# Binding a charge-rimmed alanine patch on a YCII-related protein

A surface made largely of alanine offers a binder little to grip. The site considered here, on a YCII-related domain-containing protein from Micrococcales, combined such small nonpolar residues with acidic and basic neighbours. A 67-residue helical minibinder therefore had to cover the alanines while finding partners for charges of both signs. All structures and binding effects described below were computed, and none was measured.

Target sequence: MHAVLEYTYADDYLETRGKYRSDHLKAGWEAVERGELLLGGAVGDGPFTGLLIFTGENALEAAKAFAAADPYVTGGVVNSWTARPWTTVLGEEAAAPVRP

Starting binder sequence: SNYTPEERERVFDLLMPYLAEAGERGDMRRAGHDFRAAMNLARSEERLREARSLMARVEEEARRRSR

Predicted starting complex, target first:
Amino acid sequence: MHAVLEYTYADDYLETRGKYRSDHLKAGWEAVERGELLLGGAVGDGPFTGLLIFTGENALEAAKAFAAADPYVTGGVVNSWTARPWTTVLGEEAAAPVRP
Amino acid sequence: SNYTPEERERVFDLLMPYLAEAGERGDMRRAGHDFRAAMNLARSEERLREARSLMARVEEEARRRSR
Repeated sequence: MHAVLEYTYADDYLETRGKYRSDHLKAGWEAVERGELLLGGAVGDGPFTGLLIFTGENALEAAKAFAAADPYVTGGVVNSWTARPWTTVLGEEAAAPVRP
Repeated sequence: SNYTPEERERVFDLLMPYLAEAGERGDMRRAGHDFRAAMNLARSEERLREARSLMARVEEEARRRSR
């Protein structure tokens, strides 16, 4: 199954994120190594939001655990976040593929 | 809240092995983030004691390594 974690950044996140970015990226790559995180990054070309795509049997809970322990969240780079299940029906990585 | 009661419990349960694994590799910064997340999610004295007990073991092992 898949889940979508979305970050809304604080207005001053460019100033504050530098303190936390290395730890944030490390947490992300560890989640990749555990098979939980597929892709993560910034959306837009300014202003930016964060988007992280989770996979696995516990994808929604893994997304929520990631946000709960994320230095970007606890350090105030992230203003708010949401995590929602994502029913994927198209693409080779779809969890519930549907053909015409 | 971002959690149903059931999700809160499952997320806490995911954080416990993350904390232990960070401790095993000596990553005390990562362990700290996992611990604080678990403490913020805990909604019972039993869960609080569980998280504190694990972090105490992780910290003791770190002290042994630094001798």

In the starting model, the binder's N-terminal loop lay against target Lys64 and Trp81. From its first helix, Val11, Leu14 and Leu15 covered target Ala65, while Glu7, Arg10 and Arg25 paired with target Lys64, Glu61 and Glu30, respectively. Its second helix reached target Asp23, Ala68, Ala69 and Pro71. Each mutant was made from, and compared with, the best sequence so far, called the working design.

## The acidic rim and the surface around target Pro71

The first mutant, R10M, was predicted to bind much more weakly. Binder Arg10 had both rested against target Glu61 and formed a salt bridge with it. Methionine preserved the packing but had no charge to offer the carboxylate, which suggested that the ion pair mattered more than a long side chain alone. The starting sequence remained the working design.

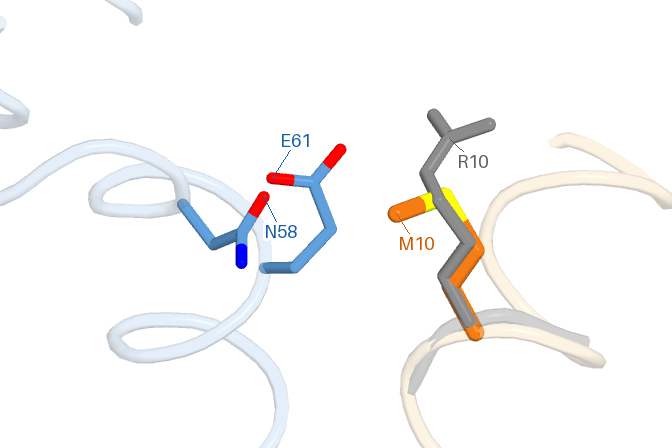
R10M beside target Asn58 and Glu61, with the old side chain in gray, the new one in orange and target residues in blue. Throughout, dashed lines are the polar contacts of just the one model drawn; the text counts only contacts that most of the models share.

H33Q with M39R was favored by the calculation, and both mutations entered the working design. On the binder's second helix, Gln33 kept the histidine's contact with target Pro71 and added a hydrogen bond to target Thr74. Position 39 made no persistent contact as either residue. The flexible amide was a plausible source of the gain, although neither mutation was tested alone.

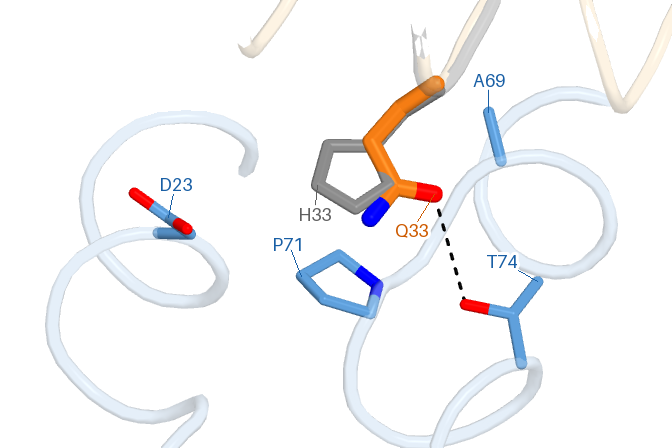
H33Q near target Asp23, Ala69, Pro71 and Thr74.

Combining Y18H and R30Y was predicted to be deleterious. Binder His18, in the first helix, retained the tyrosine's contacts with target Arg34 and Glu36 and added a hydrogen bond to Arg34. In the second helix, Tyr30 exchanged the arginine's hydrogen bond to the target Ala69 backbone for contacts with target Ala27, Glu30 and Arg34. Binder Gln33 also released Thr74. The new contacts apparently did not repay these losses.

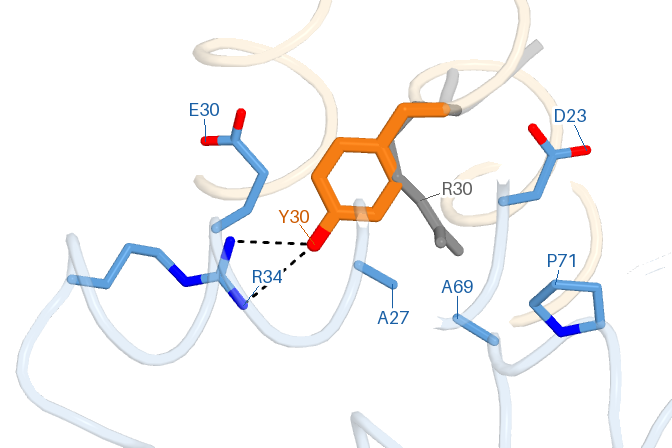
R30Y among target Ala27, Glu30, Arg34 and Ala69.

The calculation strongly disfavored R25Q. At the end of the binder's first helix, Arg25 had formed a salt bridge with target Glu30, which the shorter, neutral glutamine scarcely reached. Binder Arg30 paired with Glu30 instead and lost its backbone hydrogen bond, while binder Leu14 and Gln33 lost contacts with target Ala65 and Thr74. Arg25 thus seemed to help seat both helices.

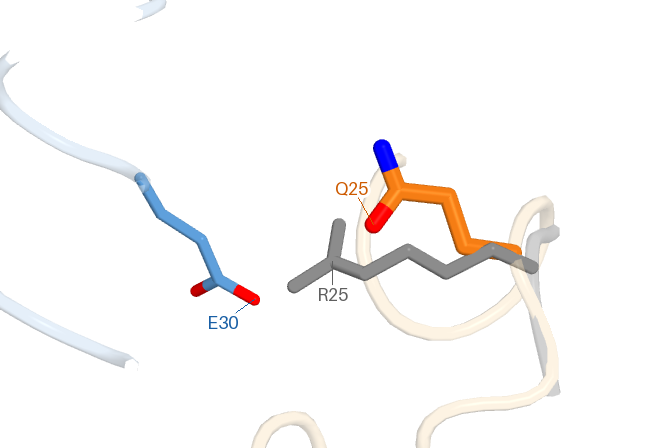
R25Q opposite target Glu30.

Much weaker binding was predicted for R10Y with R29K. The two binder arginines had paired with target Glu61 and Asp23, and the mutant could not be placed reliably on the target. Lysine conserved a positive charge whereas tyrosine did not, so position 10 was the likelier cause, in keeping with R10M.

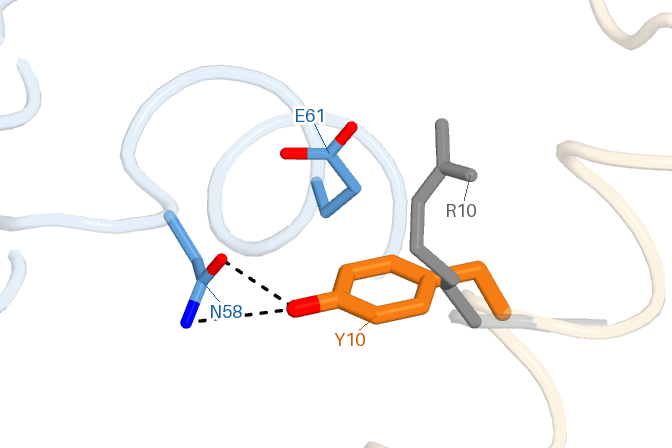
R10Y next to target Asn58 and Glu61.

R10M together with D27E was also strongly disfavored. Asp27, in the loop between the binder's first two helices, had paired with target Lys26 while lying near the like-charged target Glu30. No dependable model showed where the longer glutamate went. Because R10M alone had already carried a large penalty, little could be inferred about D27E.

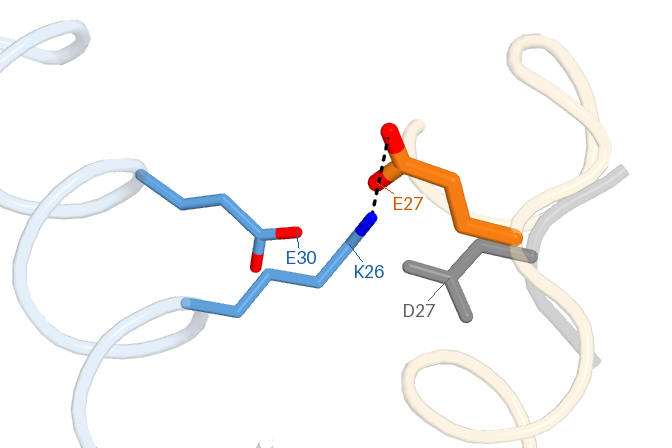
D27E with target Lys26 and Glu30.

## The alanine patch and its lysine and tryptophan edge

The triple mutant N2F, E21W and R30V was predicted to bind far more weakly. Binder Asn2 had contacted target Lys64 and Trp81, Glu21 had only grazed target Arg34, and Arg30 had hydrogen-bonded to the target Ala69 backbone. A valine side chain could not supply that bond, but the mutant's placement was too uncertain to apportion the loss.

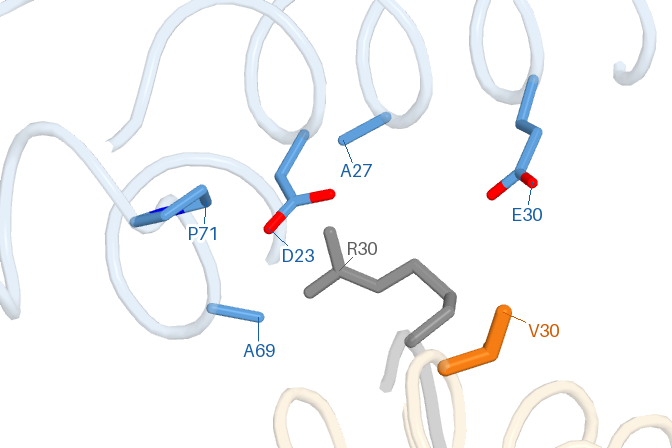
R30V, superimposed on the earlier design's pose, near target Ala27, Glu30, Ala69 and Pro71.

Y3I, L14P and D34E were together predicted to be highly deleterious. Binder Ile3 kept the tyrosine's contacts with target Lys64 and Trp81, and position 34 remained marginal to target Ala69. Pro14, however, gave up most of the leucine's packing against target Glu61 and Ala65, and binder Val11 lost Glu61 as well. Proline lacks the backbone NH that a helix needs, making it the main suspect in a loss that new contacts from binder Arg30 did not offset.

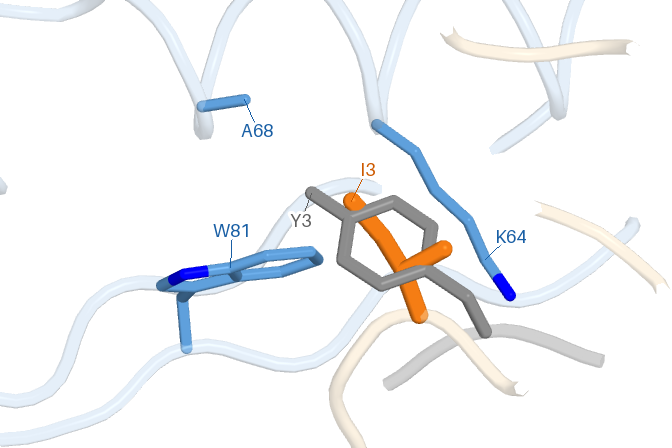
Y3I beside target Lys64, Ala68 and Trp81.

The calculation likewise strongly disfavored Y3F, E7Q and D34A in combination. In the working design, binder Tyr3 and Glu7 both lay against target Lys64, the glutamate forming a salt bridge, while Asp34 hardly met the target. Neutralizing Glu7 may have cost more than it saved in repulsion from target Glu61, but no trustworthy complex was available to check this.

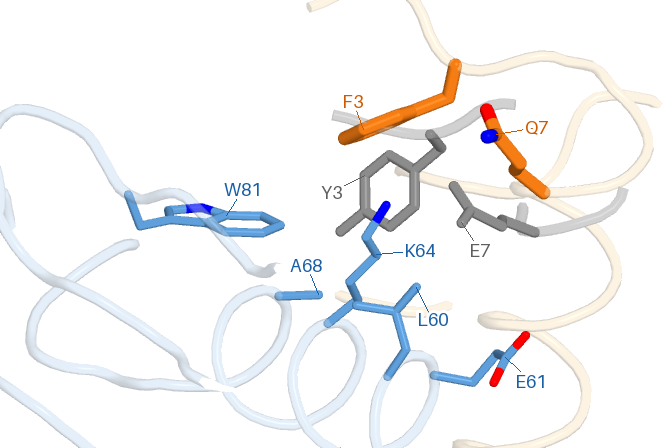
Y3F and E7Q, overlaid on the earlier design's pose, with target Glu61, Lys64 and Trp81.

For Y18H with A37S, predicted binding was again much weaker. Binder Tyr18 had engaged target Arg34 and Glu36, and Ala37, in the second helix, had fitted against target Ala68 and Ala69. A serine hydroxyl might be poorly satisfied among those methyl groups. The mutant's binding geometry was unresolved, however, and Y18H had appeared in another disfavored pair, so either mutation could have contributed.

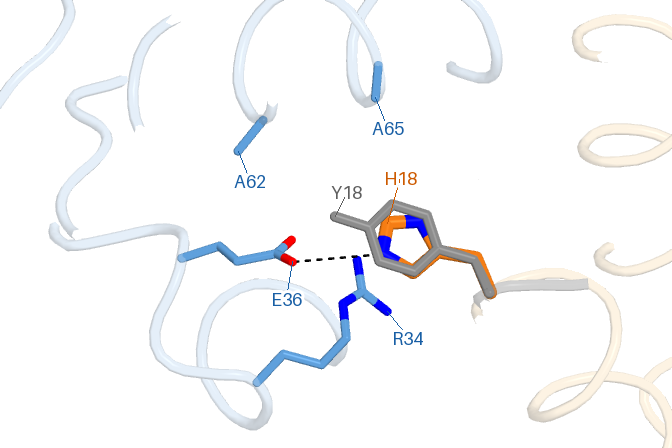
Y18H near target Arg34, Glu36, Ala62 and Ala65.

## The surface around target Arg34 and Glu36

L15M, Y18E and E21F, all in the binder's first helix, were predicted to be strongly deleterious as a set. Leu15 had covered target Ala65, Tyr18 had hydrogen-bonded to target Glu36, and Glu21 had lain at the fringe of target Arg34. Glutamate at position 18 removed an aromatic ring and could have set one carboxylate against another, though no reliable arrangement emerged to confirm this.

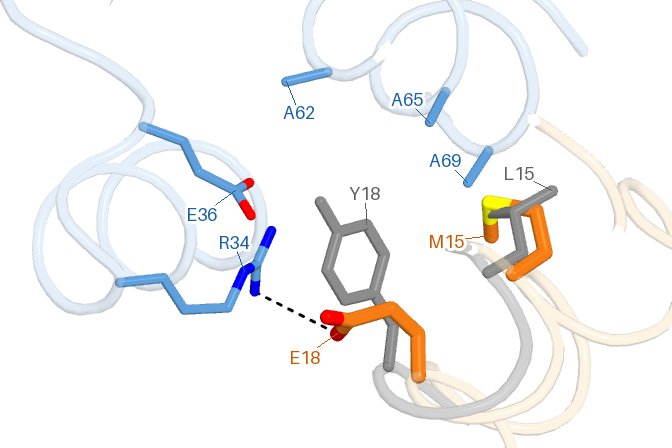
Y18E and L15M with target Arg34, Glu36, Ala65 and Ala69.

Y18W alone was predicted to be neutral, and the working design kept its tyrosine. Binder Trp18 lost the hydrogen bond to target Glu36 but still lay against target Arg34, and its larger ring reached target Ala65 and Phe66. That hydrogen bond therefore appeared dispensable when extra nonpolar contact took its place.

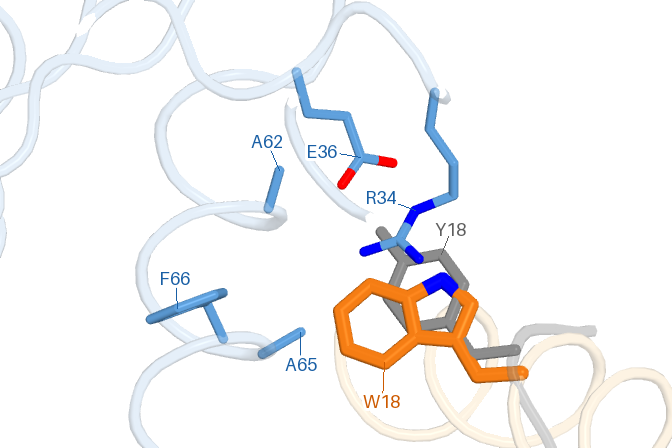
Y18W among target Arg34, Glu36, Ala65 and Phe66.

## The second helix and its surroundings

The mutant carrying R10P and Q33S was predicted to bind much more weakly. Binder Pro10 lost the salt bridge to target Glu61 and nearly all contact with it, and may also have distorted the first helix. The short Ser33 touched target Ala69 in place of Pro71 and Thr74. The result agreed with every other removal of Arg10, without excluding a cost from serine.

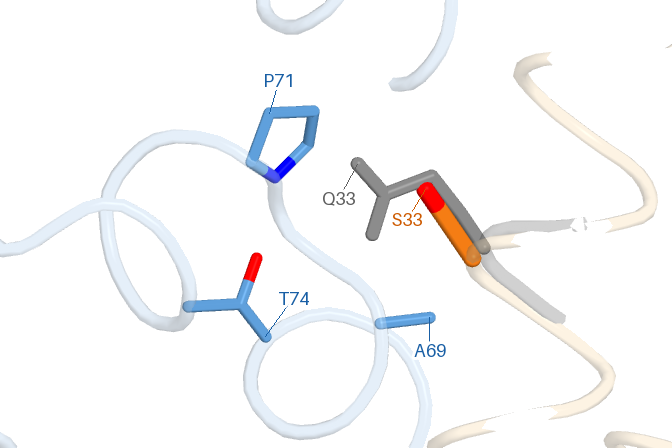
Q33S near target Ala69, Pro71 and Thr74.

D34L was predicted to be beneficial and was carried forward. Like the aspartate, binder Leu34 only brushed target Ala69, so direct contact did not explain the gain. Nearby, binder Arg30 gained packing against target Ala27 and a salt bridge with Glu30, and binder Gln33 moved its hydrogen bond from target Thr74 to Asp23. Leucine suits a helix better than aspartate, and removing the negative charge may also have freed Arg30 to face the target.

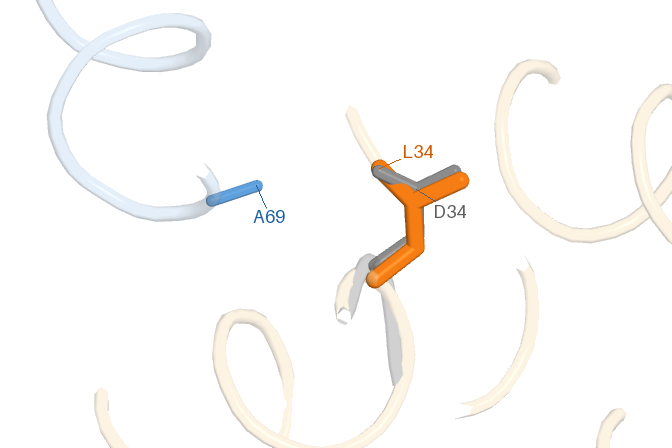
D34L beside target Ala69.

E7I, R25Q and A37S were strongly disfavored together, and the calculation settled on no credible complex. These mutations removed the binder charges that had paired with target Lys64 and Glu30, and put a polar group where alanine had met target Ala68 and Ala69. Given its earlier effect, R25Q might have sufficed, leaving the other two contributions unknown.

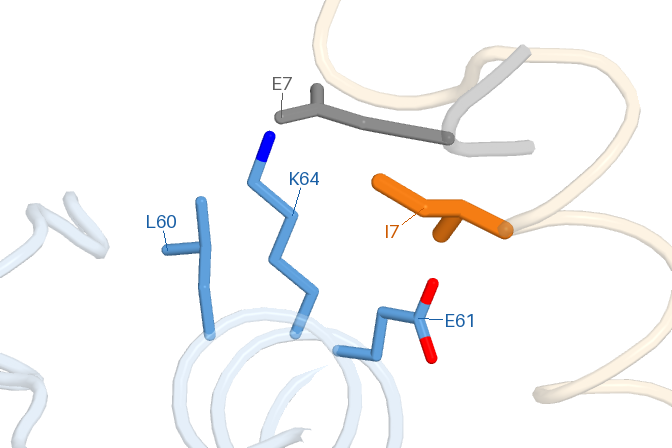
E7I with target Leu60, Glu61 and Lys64.

R49E left predicted binding essentially unchanged and was not retained. Neither arginine nor glutamate at this position in the binder's third helix made lasting contact with the target, which probably explained why even a charge reversal was tolerated.

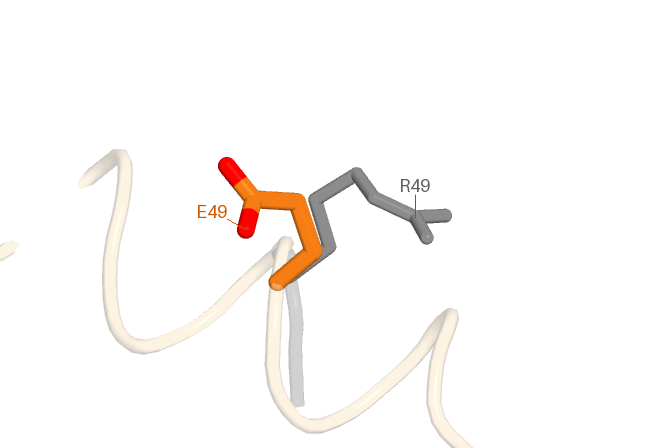
R49E, with no target residue close enough to be drawn.

## The N-terminal loop and the neighbouring helical face

Tighter binding was predicted for N2Q, M16Q and P17S, and all three joined the working design. Binder Gln2 kept the asparagine's backbone hydrogen bond to target Lys64 and its packing against target Trp81. One methylene longer, it also formed a hydrogen bond to the Trp81 backbone. Positions 16 and 17 had no persistent target contacts before or after, although replacing proline may have steadied the first helix. These contributions were not separated.

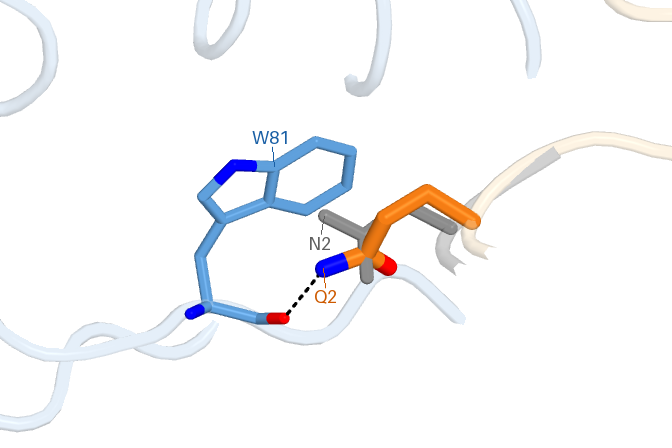
N2Q next to target Trp81.

Q2E with V11H was predicted to be highly deleterious. Binder Val11 had nestled among target Glu61, Lys64 and Ala65, where a larger, polar imidazole might fit poorly. Glutamate at position 2 also lacked the amide donor with which glutamine could engage the target Trp81 backbone. Both explanations remained tentative because the mutant's position on the target was uncertain.

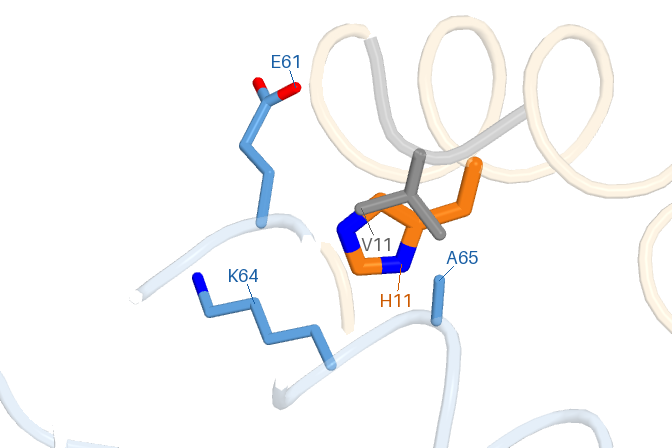
V11H among target Glu61, Lys64 and Ala65.

The calculation disfavored Q2N paired with R30Q. Returning to binder Asn2 removed the hydrogen bond to the target Trp81 backbone. Binder Gln30 made a hydrogen bond to target Glu30 in place of the arginine's salt bridge, and lost the contacts with target Ala27 and the Ala69 backbone. Both shorter side chains thus gave up interactions, and either could have contributed.

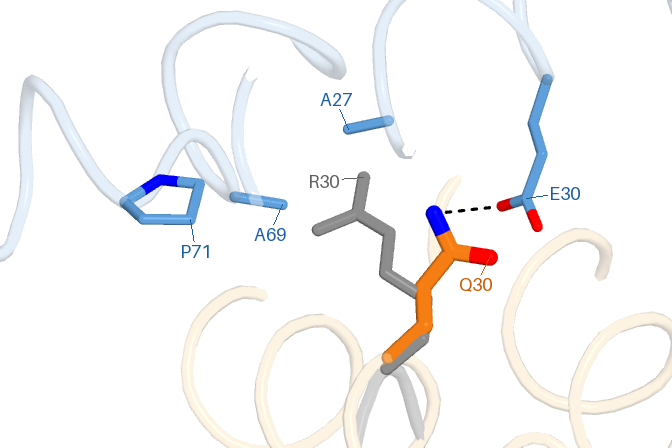
R30Q near target Ala27, Glu30, Ala69 and Pro71.

## The interface as a whole

The best design carried N2Q, M16Q, P17S, H33Q, D34L and M39R. It was predicted to bind much more tightly than the starting sequence, and its interface was modelled with confidence.

Final binder sequence: SQYTPEERERVFDLLQSYLAEAGERGDMRRAGQLFRAARNLARSEERLREARSLMARVEEEARRRSR

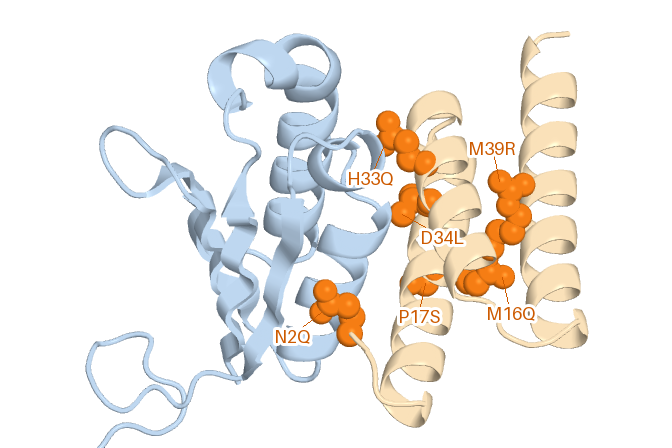
The final complex, with the target in pale blue, the binder in pale orange and side chains that differ from the start as orange spheres.

The predictions favored a binder that covered the alanines with nonpolar side chains and matched the surrounding charges. Binder Val11, Leu14 and Leu15 covered target Ala65, and binder Ala37 met target Ala68 and Ala69. Single mutations most clearly supported arginine at binder positions 10 and 25, opposite target Glu61 and Glu30. Binder Glu7, Asp27, Arg29 and Arg30 paired with target Lys64, Lys26, Asp23 and Glu30, respectively, but were changed only in combinations.

At the edges, the predictions favored leucine over aspartate at binder position 34 and accepted either tyrosine or tryptophan at position 18. Hydrogen-bonding glutamines at positions 2 and 33 belonged to favored combinations, and binder Tyr3 remained against target Lys64 and Trp81. The calculations argued most directly against neutralizing binder Arg10 or Arg25. With less certainty, they also argued against proline in the first helix, polar residues over the alanine patch and replacement of binder Arg30.